# Fitting a helical minibinder to the strands and loops of TsaE

A patch of β-strands bordered by loops poses a mixed chemical problem. Nonpolar side chains are worth burying, but they lie among charged groups and exposed backbone, which need new hydrogen-bond partners if a binder displaces their water.

Here the target is the tRNA threonylcarbamoyladenosine biosynthesis protein TsaE from the Patescibacteria group, and the design is a 76-residue minibinder. All structures and binding effects below are computed predictions rather than measurements.

Target sequence: MRYESHNEEETKKIAADFVRDLQGGEVVFLSGELGSGKTTFVRGIAEALGFHEPVRSPSFTIVNRYPVENVNIKQILHVDFYRIDDASEIPPLALEEEIGQPDTVTCIEWPEKAPSGMFVATHQIICHGGDPYVFTITSLLPQREGFPRLL

Starting binder: MLEIIKELIEIIELEMEELLEKTKAIREFLYENFGPNNKIVQKIIGDIIDDFQKKFIFLDKILLKLEKLEKEEEKQ

This is the structural model for those sequences.
């Protein structure tokens, strides 16, 4: 589903609506060029979950952890692979041990830097940038019972 | 010209919807039959989702370009 945003407050509203569907354990991939609104979207997610301290891209530290005040979600893992030059740098970080935990929502910026198949996304957010900014949000979670045996 | 652009937009939108639904169906089929905690299955599903994301991002970019062209044609 596509959303237009004319400013940071509109982006945060889109993120707050997205948060309503989160139950814990989600792995959210954020794709887009530098300056396309990825970190602003993560800030919106964090604020909607009750984290009100500054949210900045963890490109230097690779991972930031935000404690949150939600019934089922106790933290956000904010991951940014921007500074990764070789996919072989990621497995030694052992991030797969934390990602996908039921009390954790994980947001990964630059997920294409990771080795293929290393992480299983539940949602994709395509940050197009522009004026207005455009975000395409897709859930990979099942929406109806009885998945197609028609395959 | 405008009719052709609208038709291409509809074709791309359909392709994106089919790609998404097939990806979700394969994911659920594998989890249903092998369980969500099978590490080999998790890797396979991760690979499938990575392939989906590359294709979906490409189509979504094409769609935005076609929508810009549609707006330009409407102003003529």
């Amino acid at each position: 589903m596509r959303y237009e945003s004319h400013n940071e407050e509109e982006t945060k509203k889109i993120a707050a609506d997205f948060v309503r569907d989160l139950q814990g354990g989600e792995v959210v991939f954020l794709s887009g060029e530098l300056g396309s609104g990825k970190t602003t979207f993560v800030r919106g997610i964090a604020e909607a979950l009750g984290f009100h301290e500054p949210v900045r891209s963890p490109s230097f530290t690779i991972v930031n952890r935000y404690p949150v005040e939600n019934v089922n979600i106790k933290q956000i893992l904010h991951v940014d692979f921007y500074r990764i030059d070789d996919a072989s740098e990621i497995p030694p970080l052992a991030l797969e041990e934390e990602i996908g935990q039921p009390d954790t929502v994980t947001c990964i910026e630059w997920p294409e830097k990771a080795p293929s198949g290393m992480f299983v996304a539940t949602h994709q957010i395509i940050c197009h940038g522009g004026d207005p900014y455009v975000f395409t949000i897709t859930s990979l979670l099942p929406q109806r019972e009885g998945f197609p045996r028609l395959l | 010209m405008l009719e052709i652009i609208k038709e291409l937009i509809e074709i791309i939108e359909l392709e994106m919807e089919e790609l998404l639904e097939k990806t979700k169906a394969i994911r659920e089929f594998l989890y249903e039959n092998f369980g969500p905690n099978n590490k080999i299955v998790q890797k396979i599903i991760g690979d499938i989702i990575d392939d989906f994301q590359k294709k979906f991002i490409f189509l979504d970019k094409i769609l935005l370009k076609l929508e810009k062209l549609e707006k330009e044609e409407e102003k003529q």

The binder's first helix lies against target Thr138, Leu140 and Pro142. Its second runs from the target loop at Ser116 and Gly117, across the strands, to target Arg2. Each trial mutates the best design so far, which I call the parent.

## Trial 1: R27V

Predicted affinity for the R27V variant goes down. Binder Arg27, in helix 1, only grazes target Leu140, Leu141 and Pro142, whereas valine settles against Leu141. These contacts don't explain the loss, though valine's lower helix propensity may contribute. The starting design remains the parent.

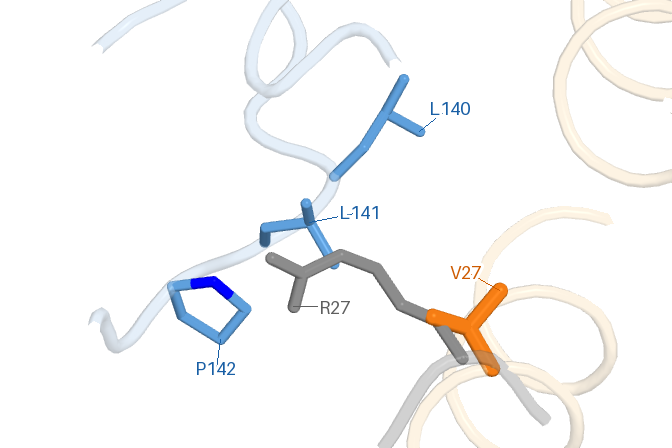
R27V, with the old side chain in gray, the new one in orange, and target Leu140, Leu141 and Pro142 in blue. Throughout, dashed lines are the polar contacts of just the one model drawn; the text counts only contacts that most of the models share.

## Trial 2: K24E

Against the parent, K24E is predicted to make a far poorer binder. Lys24 in helix 1 rests on target Leu140, but with glutamate there is no reliable bound structure to inspect. A shorter, negative side chain plausibly covers the leucine less well and is unwelcome near backbone carbonyls. The mutation is dropped.

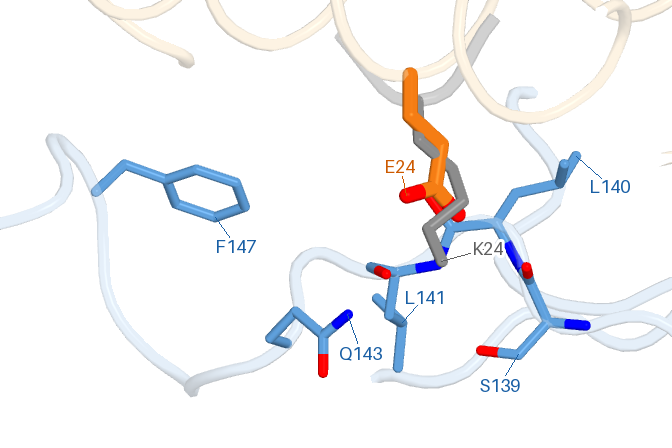
K24E beside target Ser139, Leu140, Leu141 and Gln143.

## Trial 3: K24R

With K24R, the binder appears in the model to hold the target more tightly. Arginine preserves lysine's contact with target Leu140, reaches Gln143, and hydrogen-bonds to the backbone of Ser139 and Leu141. The charge is unchanged, so the gain probably comes from the guanidinium group's reach and its spread of donors, which suit exposed carbonyls. K24R joins the parent.

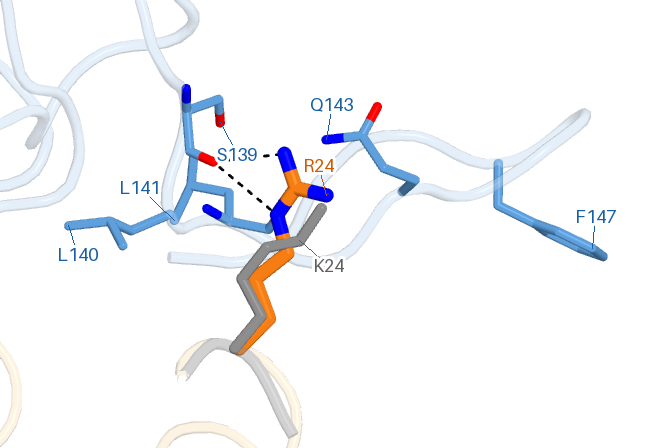
K24R beside target Ser139, Leu140, Leu141 and Gln143.

## Trial 4: D50S

When D50S is introduced into the parent, computed binding is essentially unchanged. Asp50 in helix 2 hydrogen-bonds to the backbone of target Gly117, and serine does the same. A small polar group seems sufficient here, charged or not. The parent keeps Asp50.

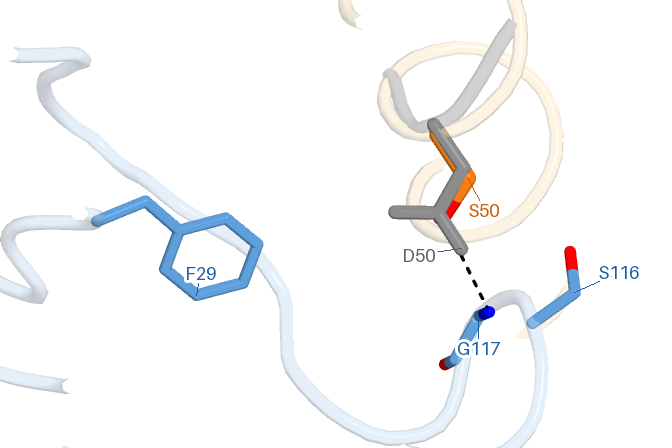
D50S with target Phe29, Ser116 and Gly117.

## Trial 5: L64P

Swap in L64P and predicted binding ends up far weaker. Leu64, late in helix 2, sits against target Arg2, His128 and Val134, while the proline variant cannot be placed on the target with confidence. Proline lacks an amide hydrogen and tends to kink helices, so it likely disturbs neighbouring binder residues too. Leu64 stays.

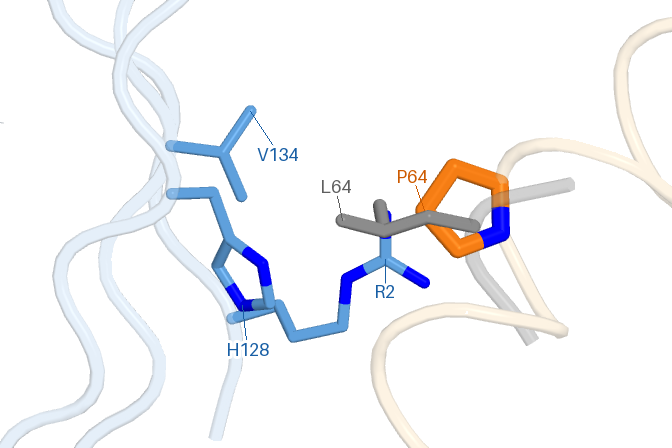
L64P with target Arg2, His128 and Val134.

## Trial 6: L64F

The thing to know about L64F is that it weakens the modelled interaction. Phenylalanine touches target Arg2, His128 and Val134 just as leucine does, and binder Lys71 gains a salt bridge to target Glu4. However, binder Asp60 stops packing against His128. The ring may be too bulky to let the preceding helical turn seat closely. The parent is unchanged.

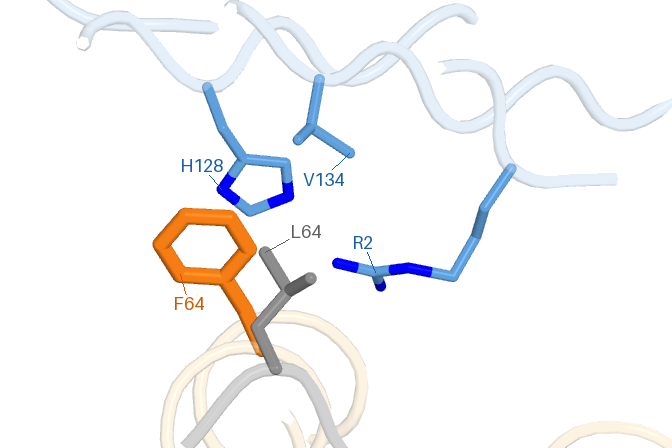
L64F with target Arg2, His128 and Val134.

## Trial 7: R24S

Predicted affinity for the R24S variant falls sharply, and no dependable complex emerges. Serine is presumably too short to replace arginine's hydrogen bonds to the backbone of target Ser139 and Leu141, or its packing against Leu140 and Gln143. Arg24 is retained.

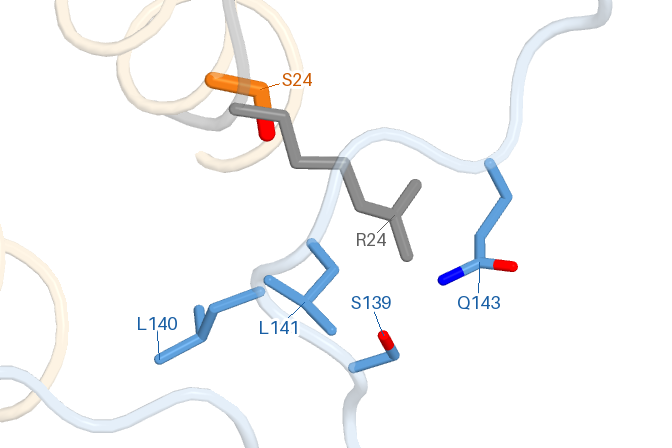
R24S beside target Ser139, Leu140, Leu141 and Gln143.

## Trial 8: G46L

Compared with the parent, G46L is predicted to give a much poorer binder. Gly46 in helix 2 just brushes target Gly117, Phe119 and Val120, and with leucine the binding mode becomes uncertain. Light contact at a glycine can mean either a cavity to fill or an approach too close for a side chain, and this result suggests the latter. Gly46 stays.

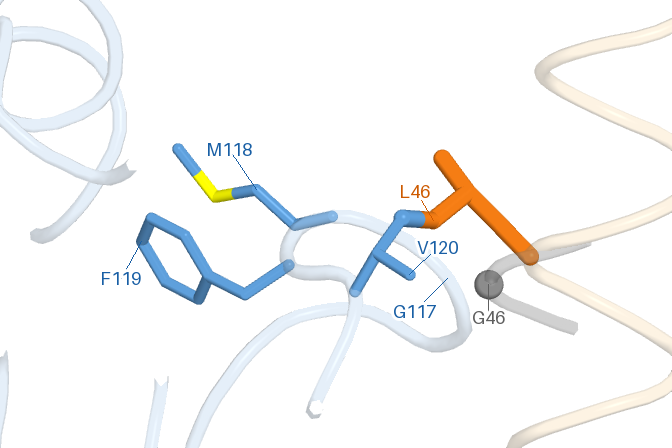
G46L facing target Gly117, Met118, Phe119 and Val120.

## Trial 9: L64I

With L64I, the binder is expected to hold the target about as tightly as before. Isoleucine keeps leucine's contacts with target Arg2 and His128 but loses Val134. That contact seems dispensable when the side chain remains aliphatic and the same size. The parent keeps leucine.

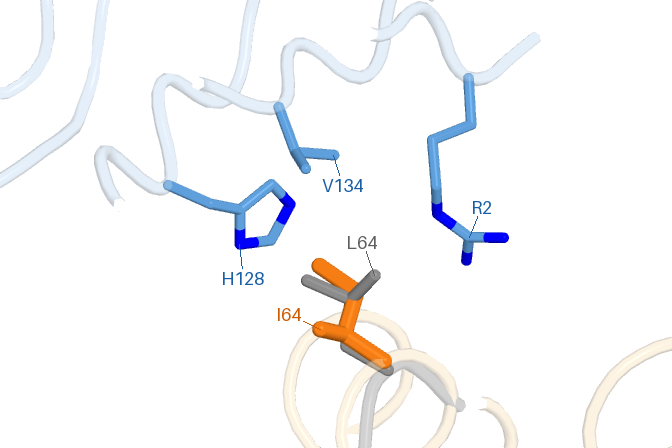
L64I with target Arg2, His128 and Val134.

## Trial 10: E32D

When E32D goes into the parent, predicted binding improves. Neither glutamate nor aspartate at this helix 1 position makes a lasting contact with the target, so the contacts offer no explanation. An indirect effect on the binder's shape is possible, but that is a guess. E32D is carried forward alongside K24R.

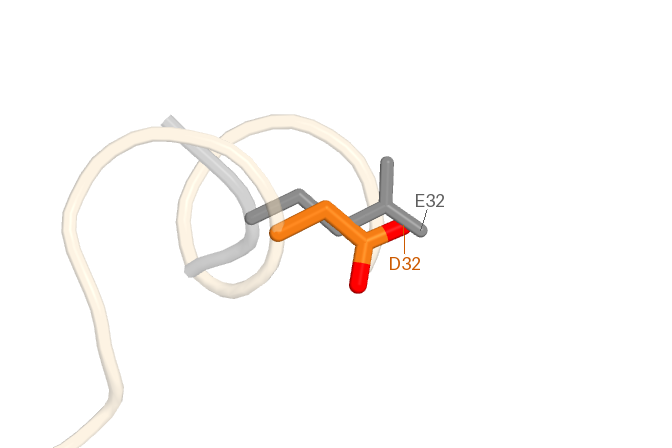
E32D, with no target residue near enough to be drawn.

## Trial 11: L64Y

Swap in L64Y and the design ends up a far weaker binder by prediction. Tyrosine keeps target His128 and Val134 and hydrogen-bonds to the Gly129 backbone, but gives up leucine's contact with Arg2. Binder Asp60 also loses its packing against His128, as it does with phenylalanine.

Elsewhere, binder Arg27 gains hydrogen bonds to the backbone of target Ala121 and Leu140, and binder Glu28 meets target Arg144. Such distant changes suggest that the whole binder shifts to accommodate the ring, and that the new contacts don't repay the poorer fit. The mutation is dropped.

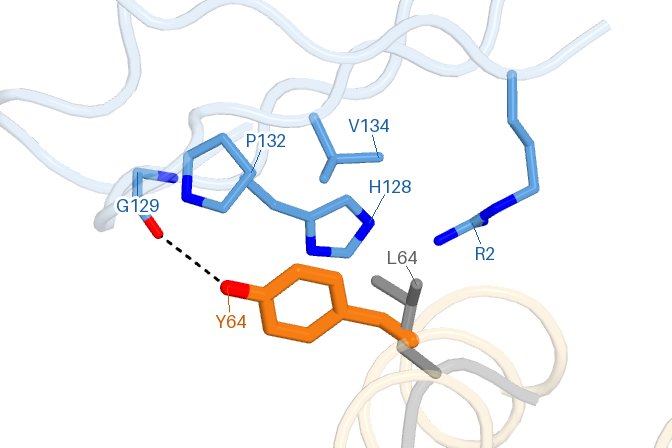
L64Y among target Arg2, His128, Gly129, Pro132 and Val134.

## Trial 12: Q53M

The main point about Q53M is that it strengthens the computed interaction. Gln53, midway along helix 2, lies against target Phe29 and Gln124. Methionine keeps both, adds Ala121, and hydrogen-bonds to Gln124 through its own backbone. Its flexible, nonpolar side chain probably suits the phenyl ring and alanine methyl better than an amide does. Binder Phe56 loses contact with target Ile126, apparently an affordable cost. The parent now carries K24R, E32D and Q53M.

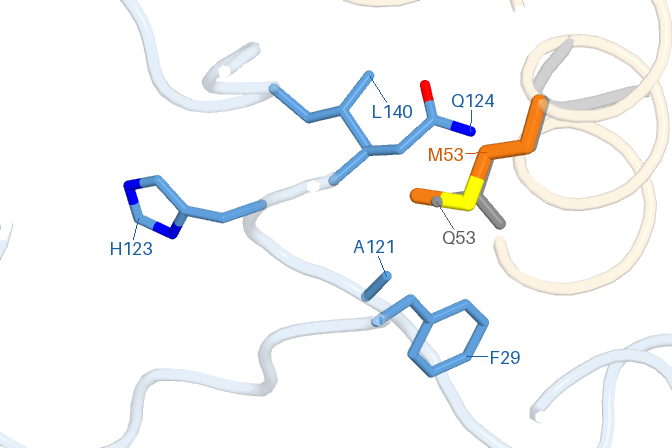
Q53M among target Phe29, Ala121, His123, Gln124 and Leu140.

## Trial 13: L64Y

Predicted affinity for L64Y, now on the Met53 parent, drops steeply. Tyrosine again touches target His128 and Val134 without Arg2, and binder Asp60 again loses its His128 packing. This time the gain elsewhere is a salt bridge from binder Lys71 to target Glu4. Because the gains vary while the losses recur, the losses are the likelier cause. Leu64 stays.

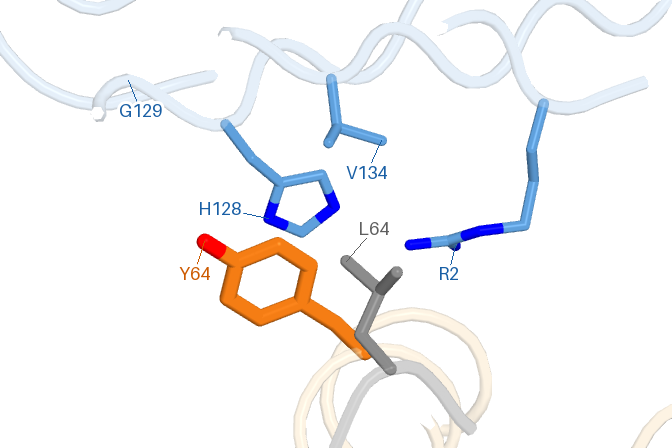
L64Y among target Arg2, His128, Gly129 and Val134.

## Trial 14: G46H

Against the parent, G46H is predicted to leave a far poorer binder. Where glycine hardly touches the loop, histidine presses on target Gly117 and Val120 and hydrogen-bonds to the Gly117 backbone. Binder Asp50 gains a hydrogen bond to target Ser116, and binder Phe56 regains target Ile126.

In exchange, binder Lys43 and Asp47 lose their hydrogen bonds to Ser116, and Lys43 comes off Gly117. Together with G46L, this suggests that bulk here upsets the fit between helix and loop. Glycine is retained.

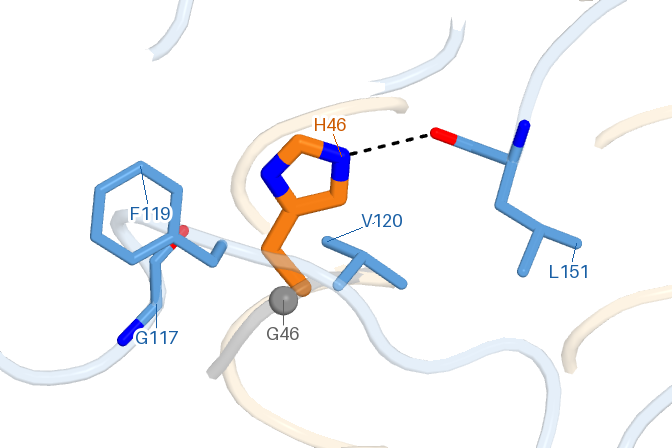
G46H facing target Gly117, Phe119, Val120 and Leu151.

## Trial 15: K43I

With K43I, the modelled binder appears to grip less tightly. Lys43, early in helix 2, hydrogen-bonds to the backbone of target Ser116 and leans on Gly117. Isoleucine, which is shorter and has no side-chain donor, makes no persistent contact. Losing that link to the loop likely explains the decline, and Lys43 stays.

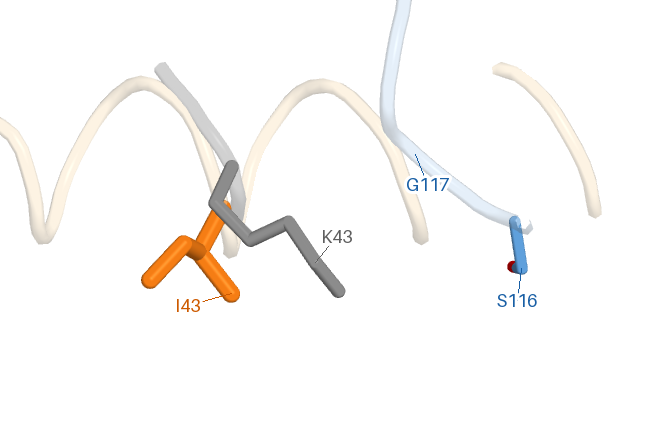
K43I beside target Ser116 and Gly117.

## Trial 16: L64I

When L64I is introduced into the current parent, predicted binding is left about the same. As before, isoleucine holds target Arg2 and His128 and lets go of Val134, so the tolerance survives the addition of E32D and Q53M. The mutation is not carried forward.

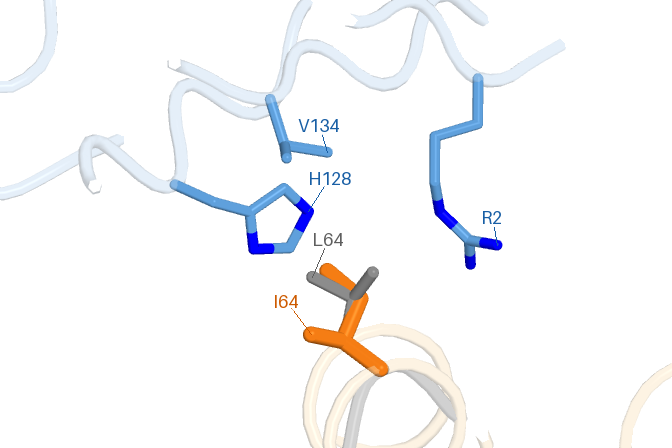
L64I with target Arg2, His128 and Val134.

## The resulting design

The best design combines K24R, E32D and Q53M. It is predicted to bind far better than the start, and its interface is modelled with confidence.

Final binder: MLEIIKELIEIIELEMEELLEKTRAIREFLYDNFGPNNKIVQKIIGDIIDDFMKKFIFLDKILLKLEKLEKEEEKQ

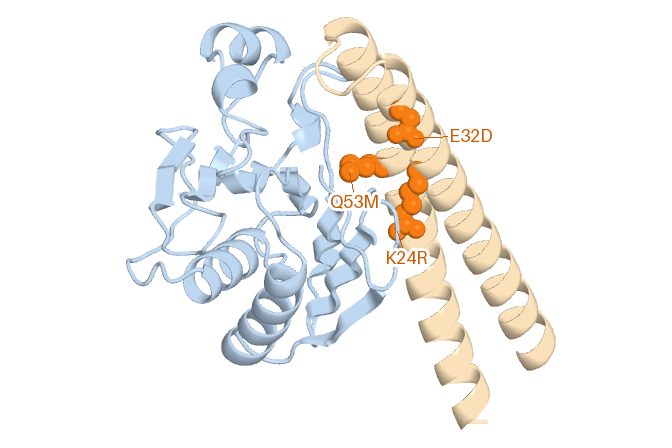
The whole final complex, with the target in pale blue, the binder in pale orange, and the side chains changed by K24R, E32D and Q53M as orange spheres.

## What this target wants from a binder

Near the target's loops, the predictions favor long, positive hydrogen-bond donors: binder Arg24 for the backbone of target Ser139 and Leu141, and binder Lys43 for that of target Ser116. Binder position 46 does best as glycine, while position 50 accepts aspartate or serine. Aspartate is favored over glutamate at binder position 32, for no evident interface reason.

Over the strands, they favor nonpolar side chains of moderate size: binder Met53 against target Phe29 and nearby Ala121, and leucine or isoleucine at binder position 64 against target Arg2 and His128. Binder Asp60 and Glu67 form salt bridges with Arg2, and binder Ile49 and Phe52 cover target Leu140, although no trial mutates these positions.

The predictions argue against acidic or very short residues at binder position 24, valine at 27, isoleucine at 43, bulk at 46, and proline or aromatic rings at 64. At both 46 and 64, a larger side chain can add contacts and still lower predicted affinity, so check what its neighbours lose.